The target is TerB.

Target sequence: MLGKLKQKLEGSMNRFKGKTDFLEAVCAAAALVAAADGEIEDAEIKATIQGISSNPVLAGAFPSRQIEQTLEQMFERTKGRAGRMGLYGEIDDIKDDPEMAETVYLTALDISESDGQIEPEEKAVLEKIAAKLGLNPANYDV

Starting nanobody, numbered sequentially along the chain: QVQLVESGGGLVQAEGSLRLSCLVSGDIPGIYLLGWYRQAPGKQREFVARITLSGSTKYADSVRGRFTISKDNSKKTLYLQMGSLQPEDTAVYYCRLTFFGDYWGQGTQVTVSS

Folding the sequences together gives this model.
Amino acid sequence: MLGKLKQKLEGSMNRFKGKTDFLEAVCAAAALVAAADGEIEDAEIKATIQGISSNPVLAGAFPSRQIEQTLEQMFERTKGRAGRMGLYGEIDDIKDDPEMAETVYLTALDISESDGQIEPEEKAVLEKIAAKLGLNPANYDV
Amino acid sequence: QVQLVESGGGLVQAEGSLRLSCLVSGDIPGIYLLGWYRQAPGKQREFVARITLSGSTKYADSVRGRFTISKDNSKKTLYLQMGSLQPEDTAVYYCRLTFFGDYWGQGTQVTVSS
Repeated sequence: MLGKLKQKLEGSMNRFKGKTDFLEAVCAAAALVAAADGEIEDAEIKATIQGISSNPVLAGAFPSRQIEQTLEQMFERTKGRAGRMGLYGEIDDIKDDPEMAETVYLTALDISESDGQIEPEEKAVLEKIAAKLGLNPANYDV
Repeated sequence: QVQLVESGGGLVQAEGSLRLSCLVSGDIPGIYLLGWYRQAPGKQREFVARITLSGSTKYADSVRGRFTISKDNSKKTLYLQMGSLQPEDTAVYYCRLTFFGDYWGQGTQVTVSS
């Protein structure tokens, strides 16, 4: 009985393990939101990556080094328009999985609010992410 | 199946305090939003506060500075600490969990008398 319940919970959290497309989508969304106000300085990037890497969704599904390496690549791609368009492409790639789509959006929301208030540029990025995923931000009180 | 059960409501005088609790039971499948909403008689249900998985919070303007949302993941419990209560805070307070749809509690009555 107890092992069955624990296995159910682990199976639910394990749904994303090994799903590289999910990891890339959530890291792309995180990087886009974190860099929305303008360029994030290199000194801040490491601290920001460490904060994002500790998010329970990511830490529960992937090894920390894999999360950190993926985020480093995604943050580099935020520095140019073509890079940012490609990041929205990573998000779009998982739109047809409703659980992944909502998880990516809620994780981006969680990250955008880590310092309290959502800034206008962060809100604009969250709206674009929701649109790519076919989600309505009004359902999440953004 | 997820169930939400609110408690801690009651009658309190203006300027008083209450702490609401919401126990979340059943299988909780991962990422979620938790929040408090309220509905006064004859009015639409309105947003009060919500908290993200990592603990980031948002409040309705009408309660900012007076109410504090928090959670205890180990107890599967959401809290709303309500201070400086006023008669306009009188409502049924509902707990909401958002994860692939919405789960709502049955509500707990808060009545603030002058």

All structures and binding outcomes here are computed predictions, not laboratory measurements.

## Trial 1: S56V/T98F

Q: The binder's S56 lies against target E113 and hydrogen-bonds to its backbone, while binder T98 rests on target Y140. What does S56V/T98F do?

A: The pair is expected to hurt, and the model cannot place the binder reliably. Valine lacks serine's hydroxyl and phenylalanine may crowd Y140, so either could be responsible.

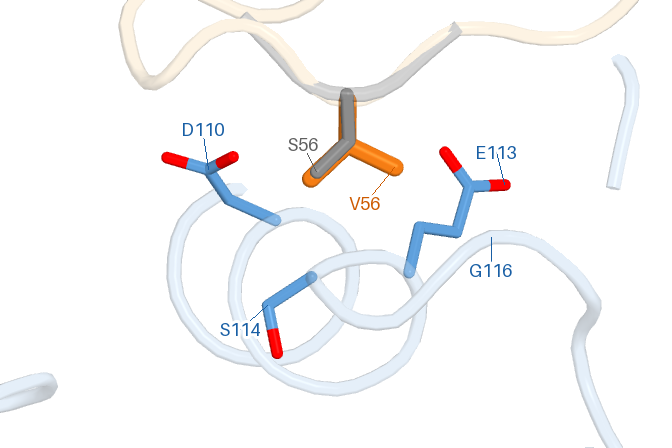
S56V overlaid on the earlier pose near target D110, E113 and S114, with the old side chain gray, the new one orange and target residues blue. Dashes in these pictures mark polar contacts in a single prediction; the text counts only contacts that most of the models share.

## Trial 2: P29K

Q: In CDR1, the binder's P29 hydrogen-bonds through its backbone to target S12. How does P29K fare?

A: It is predicted to be harmless but is not kept. The lysine finds no lasting partner, suggesting that the proline's contact is dispensable.

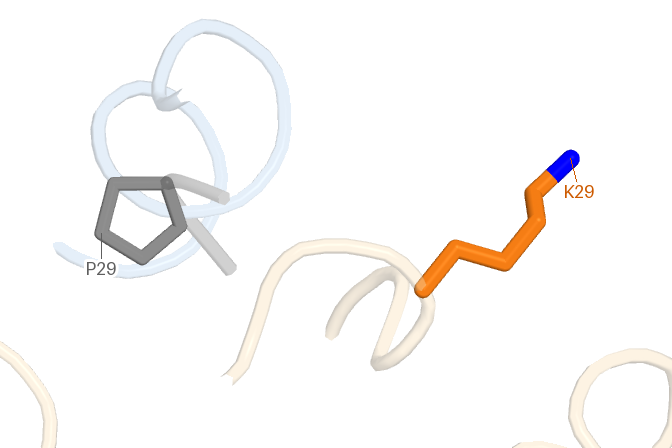
P29K, with the old binder overlaid on the new pose and no target residue near enough to draw.

## Trial 3: L33D/L53I

Q: Binder L33 sits against target L106, L109 and Y140, and binder L53 touches target P56. What follows from L33D/L53I?

A: The design ranks lower, with no dependable pose. Burying a charge among hydrophobic side chains is probably costly, though this trial cannot separate the two mutations.

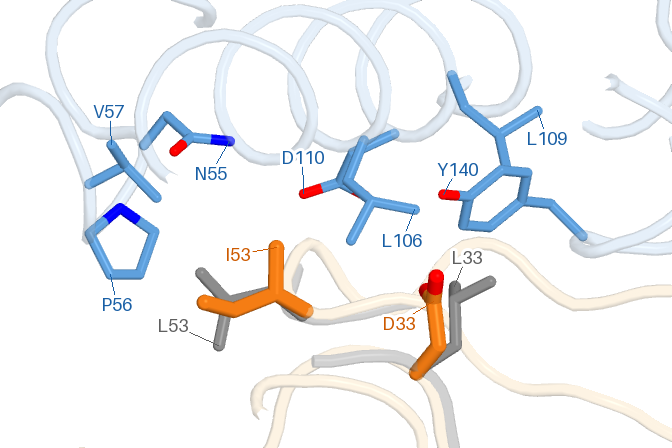
L33D/L53I overlaid on the earlier pose, among target P56, L106, L109 and Y140.

## Trial 4: R96D/F100Y

Q: In CDR3, binder R96 forms a salt bridge with target D141 and a hydrogen bond to the N139 backbone. Binder F100 lies on target P98, E99 and E102, its backbone bonding to E102. What about R96D/F100Y?

A: This is predicted to be harmful, and the pose becomes uncertain. Aspartate would face a like charge at D141, although tyrosine's added hydroxyl may also contribute.

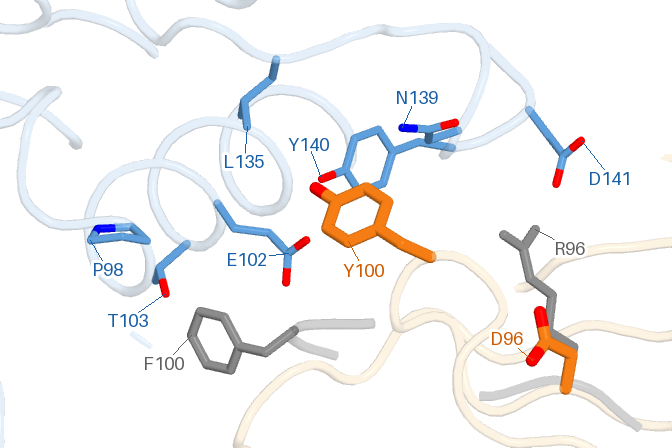
R96D/F100Y overlaid on the earlier pose, near target P98, E102, N139 and D141.

## Trial 5: S54R

Q: The binder's S54, in CDR2, hydrogen-bonds to target D110 through both backbone and side chain. How does S54R compare?

A: The modelled interface deteriorates, leaving no trustworthy placement. Arginine complements the acid's charge, but is probably too long to reproduce serine's close fit.

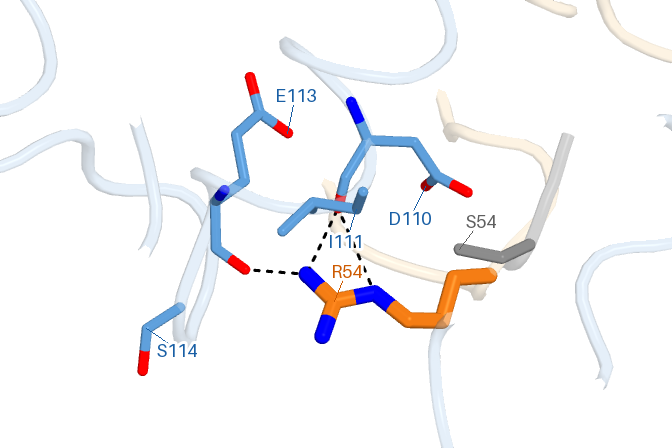
S54R beside target D110, E113 and S114.

## Trial 6: R50L

Q: Binder R50, also in CDR2, makes a salt bridge with target E113. What happens with R50L?

A: It is expected to hurt, and the binder has no well-defined position. Leucine cannot pair with the glutamate, which likely removes an anchor.

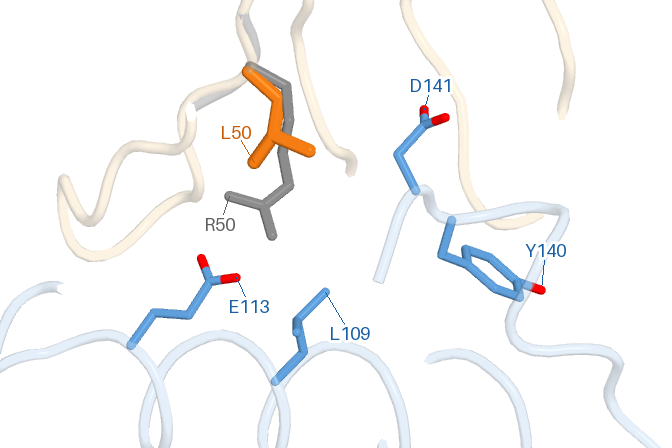
R50L overlaid on the earlier pose, near target E113, Y140 and D141.

## Trial 7: T52D/F100S

Q: Binder T52 hydrogen-bonds to target D110, and binder F100 covers target P98, E99 and E102. Where does T52D/F100S land?

A: It ranks lower and yields no convincing complex. Aspartate may repel D110, while serine gives up most of the ring's packing surface; either could explain the result.

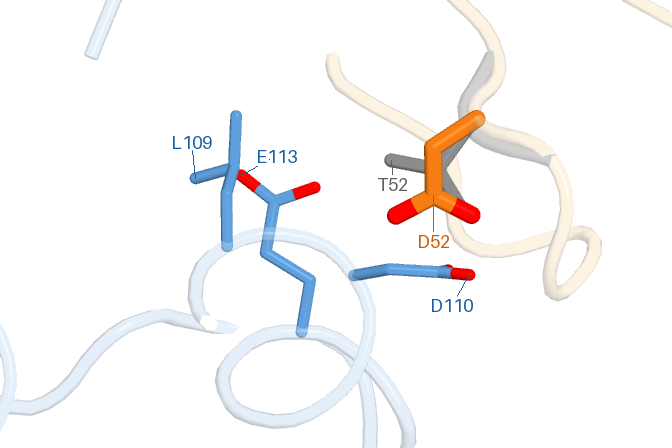
T52D overlaid on the earlier pose, near target L109, D110 and E113.

## Trial 8: R50N

Q: R50N puts a polar amide in place of the binder arginine that pairs with target E113. What is the effect?

A: The mutation is predicted to be harmful, again without a reliable pose. Taken with leucine, this suggests that the site needs arginine's charge or reach, and that polarity alone is insufficient.

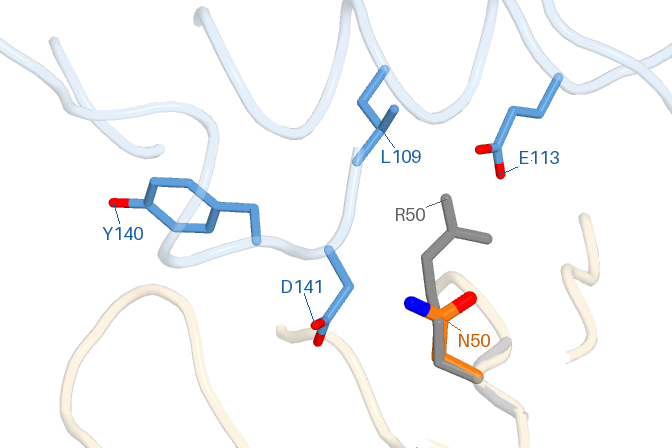
R50N overlaid on the earlier pose, near target E113, Y140 and D141.

## Trial 9: F100L

Q: Binder F100 lays its ring against target P98, E99 and E102. How does F100L do?

A: The modelled interface improves greatly, making this the best design so far. Leucine keeps those contacts and the backbone bond to E102. Binder F99 now rests on target E99 and E102, and binder K58 on target D141. A smaller, still hydrophobic side chain may let CDR3 settle closer.

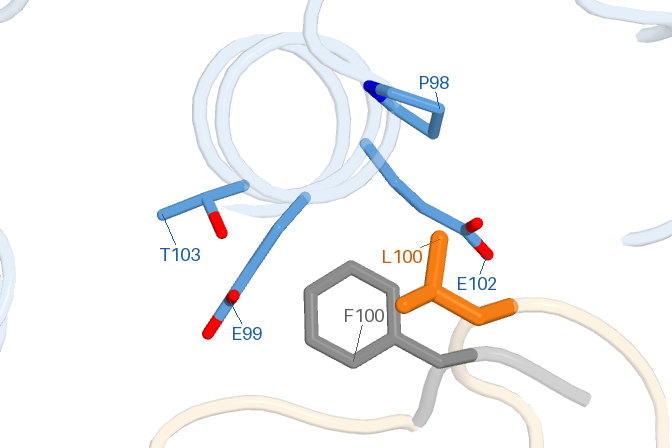
F100L beside target P98, E99, E102 and T103.

## Trial 10: L53F

Q: With L100 in place, binder L53 still touches target P56. What does L53F bring?

A: The ranking barely moves, so the mutation is not kept. The ring meets the same proline, while binder K58 stops packing against target D141. The extra bulk apparently adds little here.

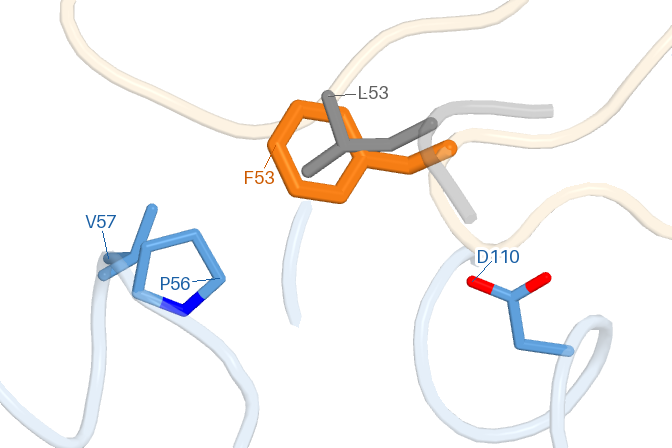
L53F near target P56, V57 and D110.

## Trial 11: F99R

Q: Binder F99 lies against target E99, E102 and L106. What comes of F99R?

A: It is expected to help and joins L100 in the best design so far. The arginine forms a salt bridge with target E99, and a positive charge probably suits this acidic patch better than a ring. Binder Y37 and R50 gain packing against target D141, while binder I31 loses touch with target T107, and binder L33 with target L109.

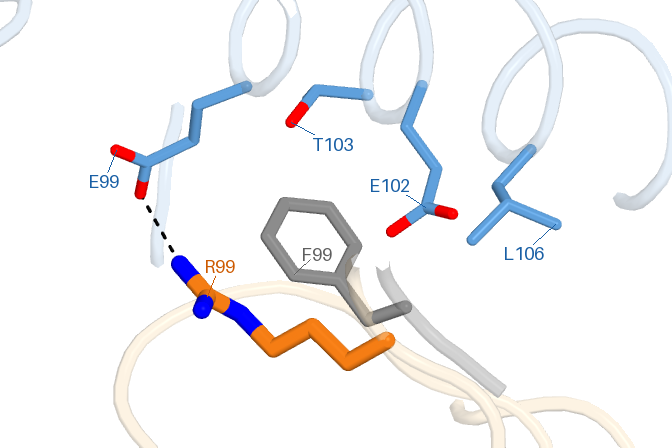
F99R beside target E99, E102, T103 and L106.

## Trial 12: L53I

Q: L53I changes the branching of the binder leucine that touches target P56. How does it fare alone?

A: It is predicted to be harmless and is not adopted. Isoleucine only grazes target L5 and D110, so the P56 contact seems optional. This points toward L33D as the problem in trial 3, although the background differs.

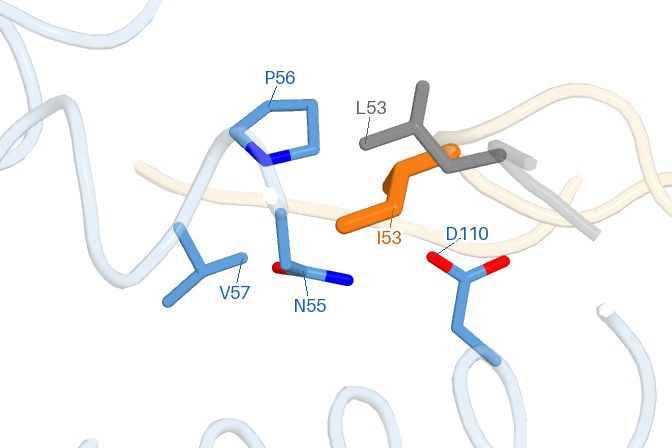
L53I near target P56, V57 and D110.

## Trial 13: G30S/L53F

Q: Binder G30 has no persistent contact with the target, and binder L53 rests on target P56. What does G30S/L53F do?

A: The design ranks higher and becomes the best design so far. Binder S30 hydrogen-bonds to target S12, and F53 now lies on target V57 and L106. Binder R99 adds a salt bridge to target E102 and hydrogen bonds to T103 and the E99 backbone. Packing is lost between binder R50 and target D141, and between binder S56 and target E113.

The new hydroxyl and the ring's hydrophobic seat may both help. L53F alone was neutral, but that was before F99R, so neither mutation can take sole credit.

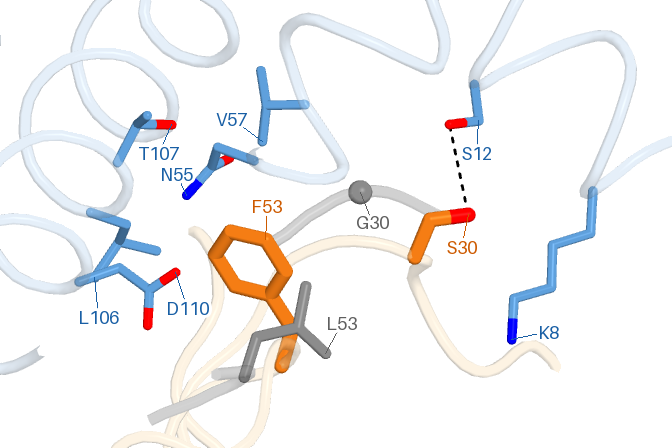
G30S/L53F near target K8, S12, V57 and L106.

## Trial 14: R50F/L100P

Q: Binder R50 pairs with target E113 and bonds to the Y140 backbone. Binder L100 sits on target P98, E99 and E102, its backbone bonding to E102. What is the result of R50F/L100P?

A: The modelled interface deteriorates sharply, and no credible pose emerges. Phenylalanine cannot form the salt bridge, and proline has no backbone NH to donate. Both are plausible causes.

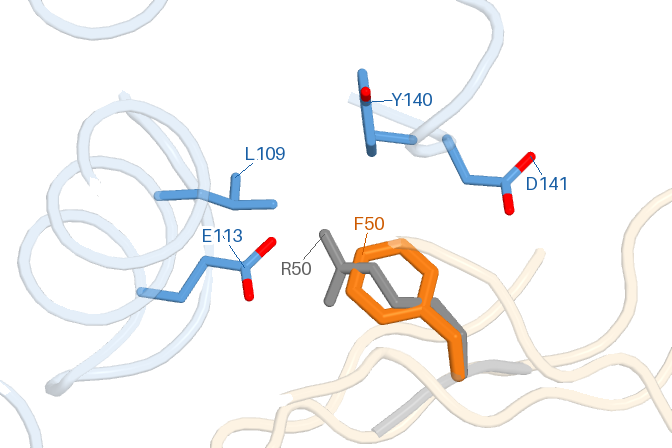
R50F overlaid on the earlier pose, near target E113, Y140 and D141.

## Trial 15: F53L/R99F

Q: Binder F53 contacts target V57 and L106, while binder R99 engages target E99, E102 and T103. What happens when F53L/R99F restores the starting residues?

A: The design ranks far lower and is set aside. Binder L53 only brushes target P56, V57 and D110, and binder F99 lies on target E99, E102 and L106 without salt bridges. Binder T52 and S54 gain contacts with target D110, while binder S56 trades its bond to D110 for packing on E113. Losing the charge pairs probably matters, though the ring's loss may too.

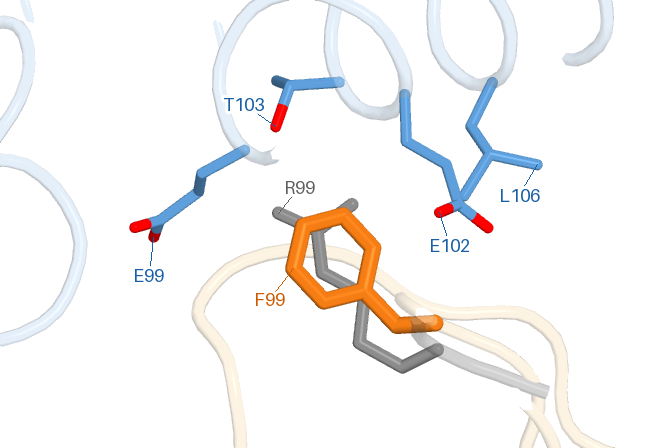
R99F beside target E99, E102, T103 and L106.

## What TerB asks of a binder

The best design overall comes from trial 13 and carries G30S/L53F/F99R/F100L. It ranks far above the start, with a confidently predicted interface.

Final sequence: QVQLVESGGGLVQAEGSLRLSCLVSGDIPSIYLLGWYRQAPGKQREFVARITFSGSTKYADSVRGRFTISKDNSKKTLYLQMGSLQPEDTAVYYCRLTRLGDYWGQGTQVTVSS

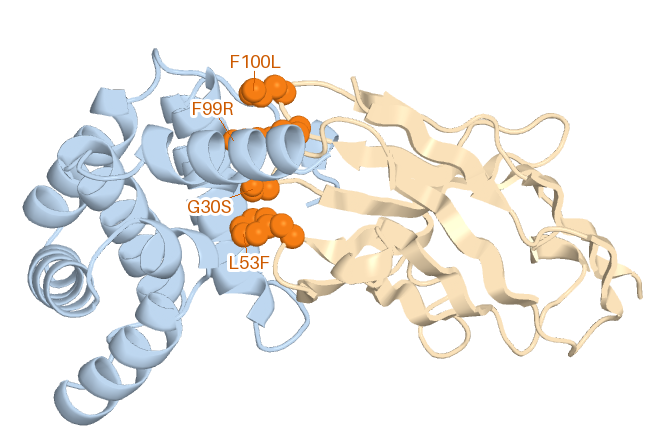
The final complex, with the target pale blue, the binder pale orange and side chains that differ from the start as orange spheres.

The predictions favor positive charges facing the target's acids: binder R50 at E113, R96 at D141, and R99 at E99 and E102. Target D110 appears to suit small hydroxyl side chains, supplied by binder T52, S54 and S56. Binder S30 offers another to target S12.

Hydrophobic binder residues I31, L33 and F53 cover the target patch formed by V57, L106 and Y140, although position 53 tolerates some variation. At binder position 100, the predictions favor leucine over phenylalanine, with its backbone free to bond to target E102.

They argue against replacing binder R50 with a neutral residue or putting a long arginine at 54. More tentatively, since these mutations came in pairs, they disfavor aspartate at binder positions 33, 52 and 96, and proline at 100.